# Designing a minibinder for ATP synthase subunit delta

The target is the mitochondrial ATP synthase F(1) complex subunit delta.

Target sequence: STLMVMSAERSRGGESEPPAPPSVGHPAAGPAAMAFTFASPTQVFYNGAAVKQVDVPTLTGSFGILAAHVPTLQVLKPGVVTVYGEDGTATKYFVSSGSVTVNADSTVQVLAEEAVTMDMLDLATAKSNLEKAISEVAAASDEAAKAEAQIKVEANEALVKALE

Starting binder: MSIDEFAEYLKNFFSPKHALSKEERKIYLNIIINQMKNVSEEELEKLVSREVEVIYRRWLRYGKPYGFPFDEKKFRELFLKFVKENRQ

Predicted complex (target, then binder):
């Protein structure tokens, strides 16, 4: 299911490489901000960046993390991670799966399997991938193939809902 | 292995065109170590196995098609040892 997120990336209409990930490593020093790190095995989006809030998709819904949040480690479901910078600017990422760690010292880490900025995603492609996954469920010849296809349906449904 | 050494080891599984820099690999590894710092030994093995599966799936996309080898069982053993040694 996690591989479907990358297939929904739109073509970049241009010559330039993707924007550099935020990589400024000024740890947050005050109680009103967190030092936030967000990475996958193949990407680093934030490295100790000062942020005001991070919303993460959990089993019970979107969950907001602020400075002084109690320590926790939680698993993320496919969905949107929203990062609010100190100026209030919100940047949205779709993650396929992952985890979030909140530490007592107001550092927060999100680890994702796959993640992309929402503005790199194309709704029409996501809808097409959802339809393909639904067809795969209907065409599945055994329970393993059906289960895998249903995982793809869940991920692509979440992606379509996030882009709508 | 140290974080520096494991970051260098991790490079061997991915095409350089698609791989993190050495410093970025160290950032990723520090997240792993920190997330696993306060978990029981039983939960540690589960979390390590989950992350090894993630790495394996990234290898399928960015390593295997470019001719880079990956021995998942050996990697899991080394990764578990690495996390245990570094999570303090």
């Amino acid at each position: 299911s996690t591989l479907m997120v990358m297939s929904a990336e739109r073509s970049r209409g241009g010559e330039s490489e993707p924007p550099a990930p935020p990589s400024v490593g000024h740890p947050a020093a005050g109680p009103a901000a967190m030092a936030f790190t967000f990475a996958s095995p193949t990407q680093v989006f934030y490295n100790g960046a000062a942020v005001k809030q991070v919303d993460v998709p959990t089993l019970t819904g979107s969950f907001g993390i602020l400075a002084a949040h109690v320590p926790t480690l939680q698993v993320l479901k496919p969905g949107v991670v929203t990062v609010y910078g100190e100026d209030g600017t919100a940047t949205k990422y779709f993650v396929s799966s992952g985890s979030v760690t909140v530490n007592a010292d107001s550092t927060v880490q999100v680890l994702a399997e796959e993640a992309v900025t929402m503005d790199m995603l194309d709704l029409a492609t996501a809808k097409s991938n959802l339809e393909k996954a639904i067809s795969e469920v209907a065409a599945a010849s055994d329970e393993a193939a059906k289960a895998e296809a249903q995982i793809k349906v869940e991920a692509n449904e979440a992606l379509v809902k996030a882009l709508e | 292995m140290s974080i520096d050494e494991f970051a260098e080891y991790l490079k061997n599984f991915f095409s350089p065109k698609h791989a993190l820099s050495k410093e970025e690999r160290k950032i990723y590894l520090n997240i792993i170590i920190n997330q696993m710092k306060n978990v029981s030994e039983e939960e540690l093995e589960k979390l390590v196995s989950r992350e090894v599966e993630v790495i394996y799936r990234r290898w399928l996309r960015y390593g295997k098609p470019y001719g880079f080898p990956f021995d998942e069982k050996k990697f899991r053993e080394l990764f578990l040892k690495f996390v245990k040694e570094n999570r303090q």

Every structure and binding outcome here comes from computation rather than experiment.

## Around the target's P41 and L111

Is L20H/E51N expected to increase affinity? The binder's loop residue L20 rests on target P41, T42 and Q43, while E51, in helix 3, grazes target P41 and L111.

Result: No, a decrease is expected. H20 keeps only T42, and N51 only brushes L111. Binder F14 gains contact with P41, but V54, R58 and R61 each lose a packing contact. Histidine may cover this patch less well than leucine, though either change could be responsible.

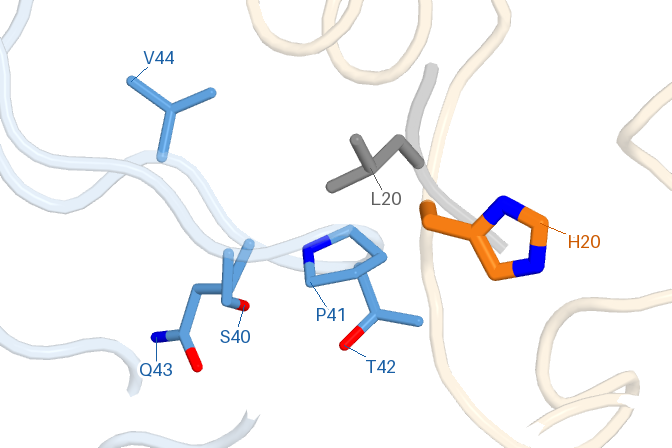
L20H beside target S40 to V44, with the old side chain gray, the new one orange and target residues blue. The close-ups each come from a single predicted structure, whose polar contacts are dashed; some don't hold up in repeat predictions, and the text doesn't count them.

Is it fair to say that I31V outperforms the starting design? I31, in helix 2, packs against target T37, A39, Q109 and L111.

Result: Yes, it is predicted to, and it becomes the current lead. V31 gives up A39 and keeps the other three. The smaller branched side chain may sit more comfortably against these strands.

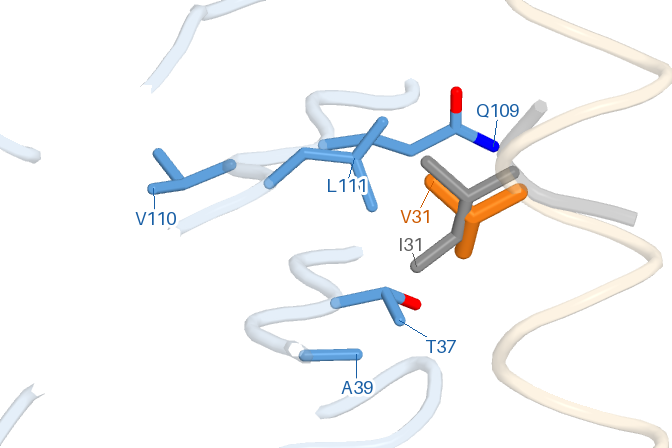
I31V with target T37, A39, Q109, V110 and L111.

Does the binder bind better with Y28F/E51R? Y28, in helix 2, lies against target S40, P41 and L111, and E51 skims the last two.

Result: No, predicted binding is far worse. No reliable bound arrangement emerges. The design both removes a hydroxyl and reverses a charge, and cannot separate their effects.

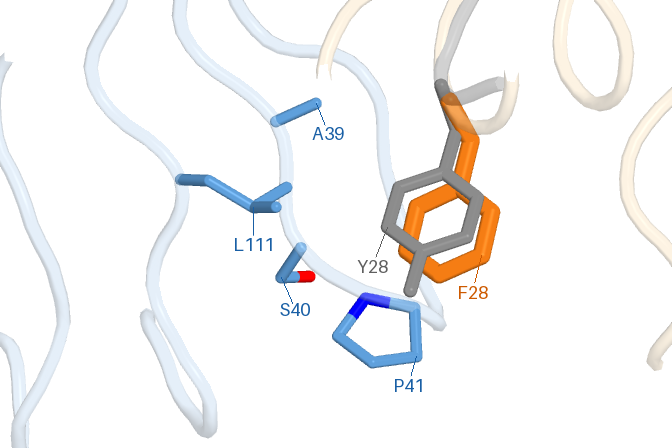
Y28F with target A39, S40, P41 and L111.

## Along helix 3

If the current lead acquires R57W, which way does binding move? Binder R57 forms a salt bridge with target E113.

Result: Sharply downward, in the prediction. W57 packs on target S1 and L3 instead. Binder Q35 gains packing on T101 and L111, while I27 loses V44. The added packing apparently cannot replace the charge pair.

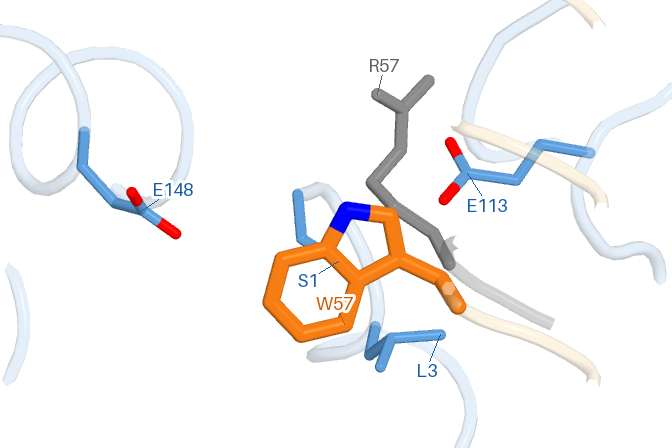
R57W with target S1, L3, E113 and E148.

Is R50S/F79L worth synthesizing for tighter binding? Binder R50 hydrogen-bonds to the backbone of target G98, while F79, in helix 4, has no lasting contact with the target.

Result: Likely so: predicted binding improves, and both changes enter the current lead. Neither new residue holds onto the target, and binder I32 loses its packing on L111. The contacts do not explain the gain.

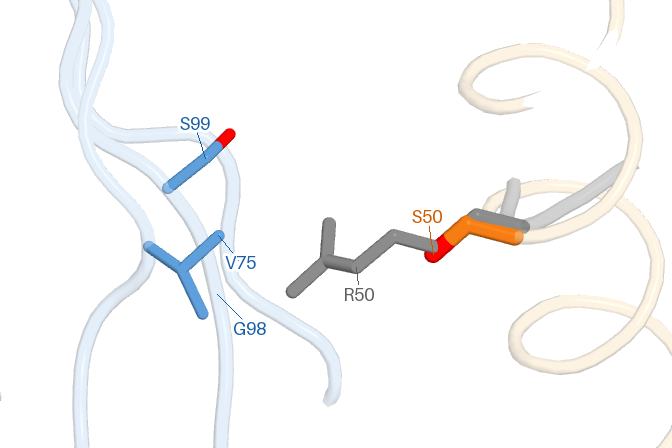
R50S with target V75, G98 and S99.

## Helix 2 and its neighbors

Does I27T/Y28L cost any binding? Binder I27 packs on target V44 and N47, and Y28 on S40, P41 and L111.

Result: Yes, a large loss is predicted, and the binder cannot be placed with confidence. Shrinking two adjacent side chains probably removes too much packing surface.

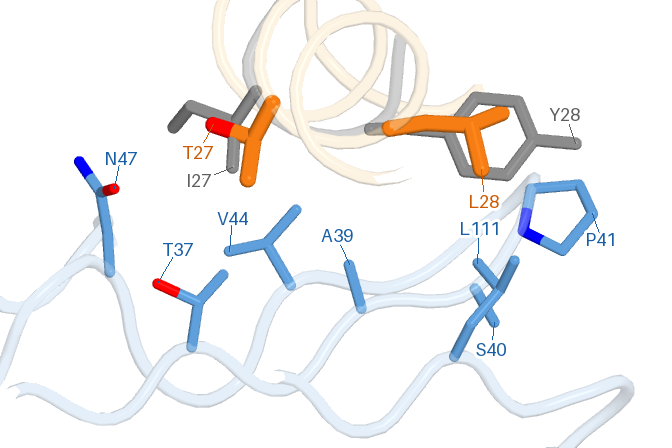
I27T/Y28L laid onto the earlier pose, with target T37, A39, S40, P41, V44, N47 and L111.

Is Y28M/V54H expected to raise affinity? Binder Y28 and V54 both touch target P41, and V54 also meets E113.

Result: No, a steep decrease is expected, with no dependable docking. Flexible methionine and polar histidine may make a poorer seat for the proline than a flat ring and a compact hydrocarbon.

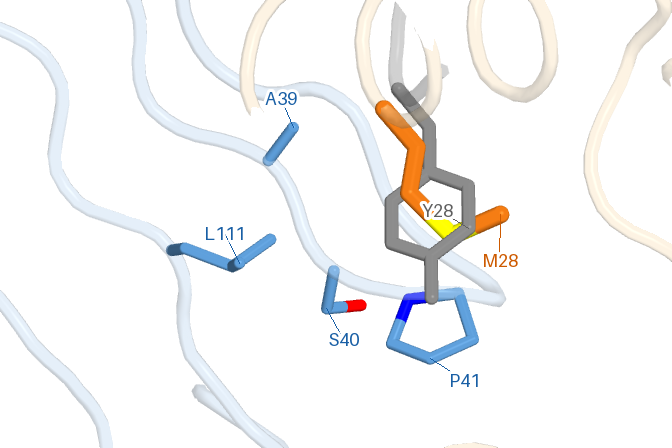
Y28M laid onto the earlier pose, with target A39, S40, P41 and L111.

Would Y28F alone outperform the current lead? It removes only the hydroxyl from the ring that touches target S40, P41 and L111.

Result: No, it is predicted to fall far behind, and its placement is uncertain. The hydroxyl therefore seems important, although the tyrosine shows no hydrogen bond to the target that would explain why.

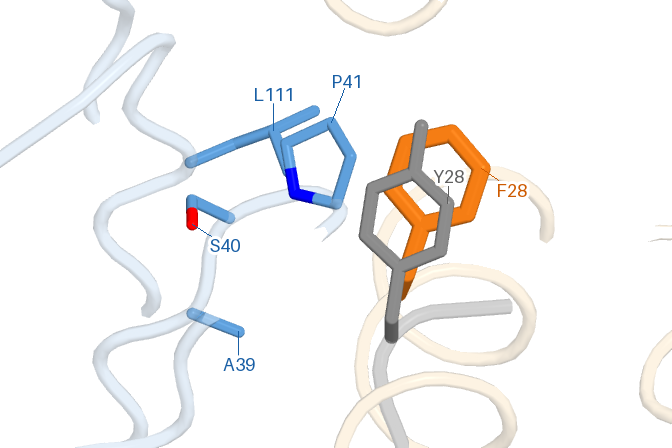
Y28F laid onto the earlier pose, with target A39, S40, P41 and L111.

Does the binder bind better with Y28W? This puts a larger ring system where tyrosine meets target S40, P41 and L111.

Result: No, it is modelled as much worse and finds no convincing position. Aromatic character is evidently not enough; the site appears to need tyrosine's particular shape and polar tip.

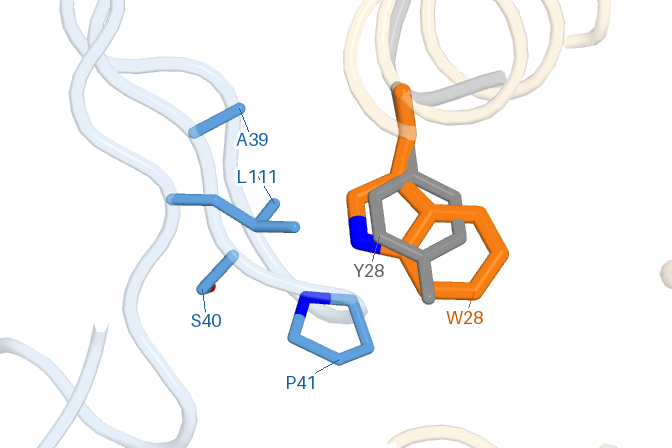
Y28W with target A39, S40, P41 and L111.

Which way would Y28S/R57M move binding? Besides Y28's packing around target P41, this involves R57, which in the current lead touches target S1 and pairs with E113.

Result: Far downward, most likely, with no trustworthy model of the complex. Serine offers a hydroxyl without the ring, and methionine length without the charge. Either loss might suffice.

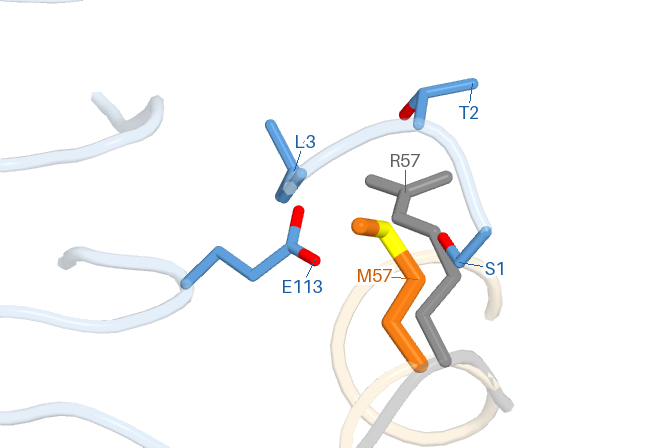
R57M laid onto the earlier pose, with target S1, T2, L3 and E113.

Is E24W/I27W worth making for tighter binding? Both binder residues rest on target V44, and I27 also reaches N47.

Result: No, it probably binds far worse, and the prediction settles on no clear arrangement. Two tryptophans a helical turn apart may crowd this target strand.

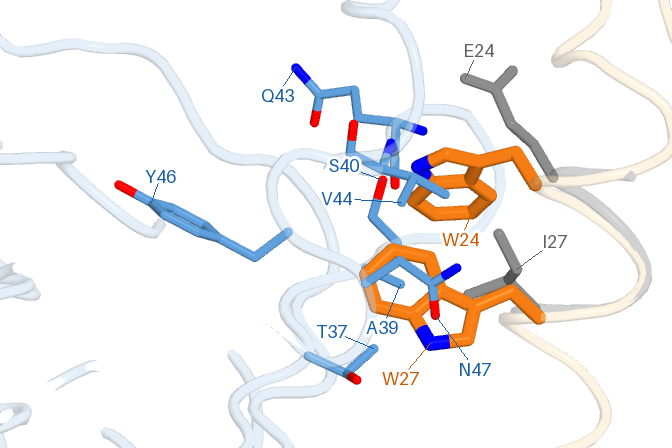
E24W/I27W laid onto the earlier pose, with target T37, A39, S40, Q43, V44, Y46 and N47.

Does E24A/R57E cost anything? Binder E24 leans on target V44, while R57 contacts S1 and bridges to E113.

Result: Yes, predicted binding drops heavily and the docking becomes doubtful. Glutamate at 57 would be expected to repel E113, which fits the other losses at this position, though trimming E24 may contribute.

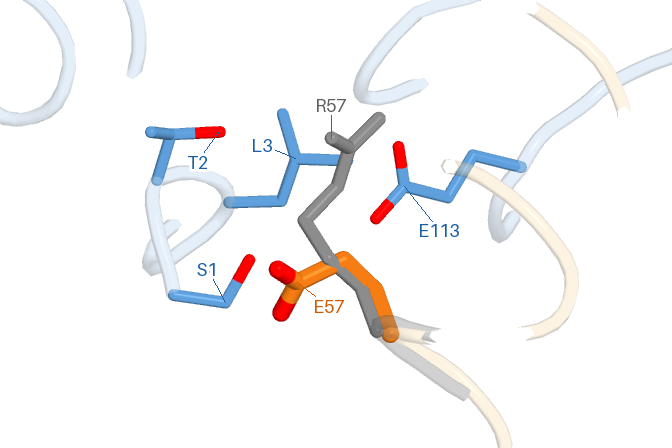
R57E laid onto the earlier pose, with target S1, T2, L3 and E113.

Is I32F expected to increase affinity? In the current lead, I32 only just reaches target L111.

Result: No, a large decrease is expected. F32 does pack on L111, so the contacts leave the loss unexplained. Its bulk might strain the surrounding fit.

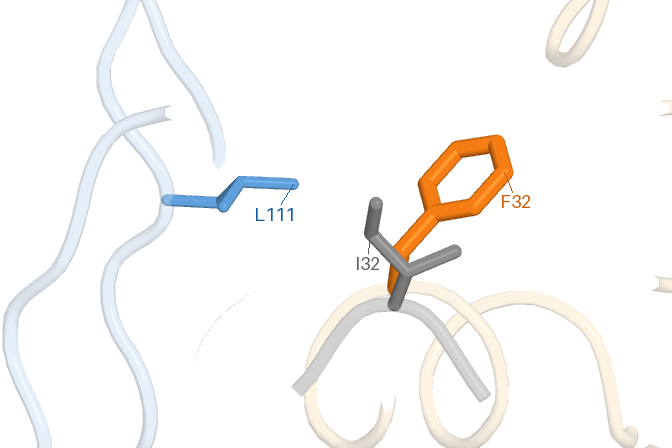
I32F with target L111.

## Near the target's S97 and G98

Can S50R/F68A be said to outperform the current lead? Neither binder S50 nor the loop residue F68 makes steady contact with the target.

Result: Yes, it is predicted to, and it becomes the current lead. R50 regains its hydrogen bond to the backbone of G98, while A68 stays off the interface. The restored bond may help, but neither change is tested alone, and an earlier design improves despite losing it.

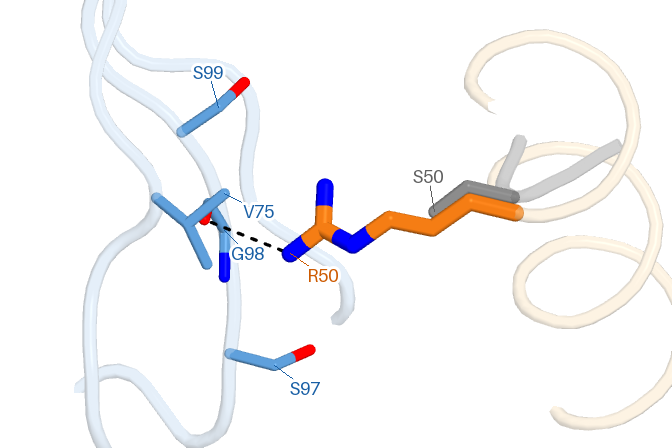
S50R with target V75, S97, G98 and S99.

Does the binder bind better with Y28T/V54H? Binder Y28 covers target S40, P41 and L111, and V54 touches P41 and E113.

Result: No, predicted binding is far worse. T28 hydrogen-bonds to the backbone of S40, and H54 bonds to S97 while still touching E113. Neighboring contacts shift, with binder L20 losing V44 and R58 losing its packing on E114. Neither new residue packs on P41, and the added hydrogen bonds apparently cannot compensate.

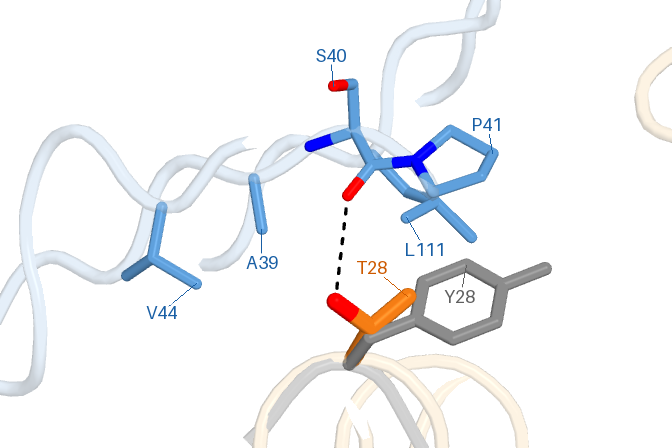
Y28T with target A39, S40, P41, V44 and L111.

## What the target wants

The best design carries I31V/F68A/F79L, with R50 restored. It is predicted to bind far better than the start, with a confidently modelled interface.

Final binder: MSIDEFAEYLKNFFSPKHALSKEERKIYLNVIINQMKNVSEEELEKLVSREVEVIYRRWLRYGKPYGAPFDEKKFRELLLKFVKENRQ

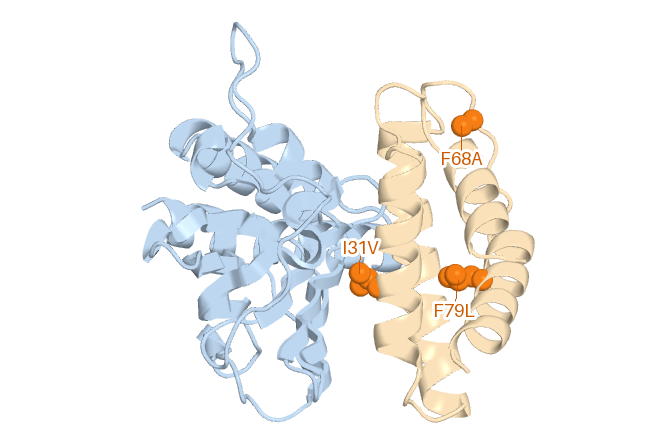
The final complex, with the target pale blue, the binder pale orange and side chains that differ from the start as orange spheres.

The predictions favor tyrosine at binder position 28, against target S40, P41 and L111; every design replacing it fares far worse, even with phenylalanine. They also favor arginine at 57, opposite E113, and valine over isoleucine at 31.

Nonpolar L20, I27 and V54 cover the target's P41 to N47 stretch and look worth keeping, though each is changed only alongside another residue. Binder N34 and Q35 hydrogen-bond to target N103, Q109 and S99, and R58 and R61 pair with the acidic E113 and E114 loop; these roles are modelled but untested by changes. Smaller residues at 68 and 79, away from the target, are favored together, for reasons the contacts do not show.

The predictions argue against paired tryptophans at 24 and 27, phenylalanine at 32, losing the positive charge at 57, and trading packing on P41 for hydrogen bonds.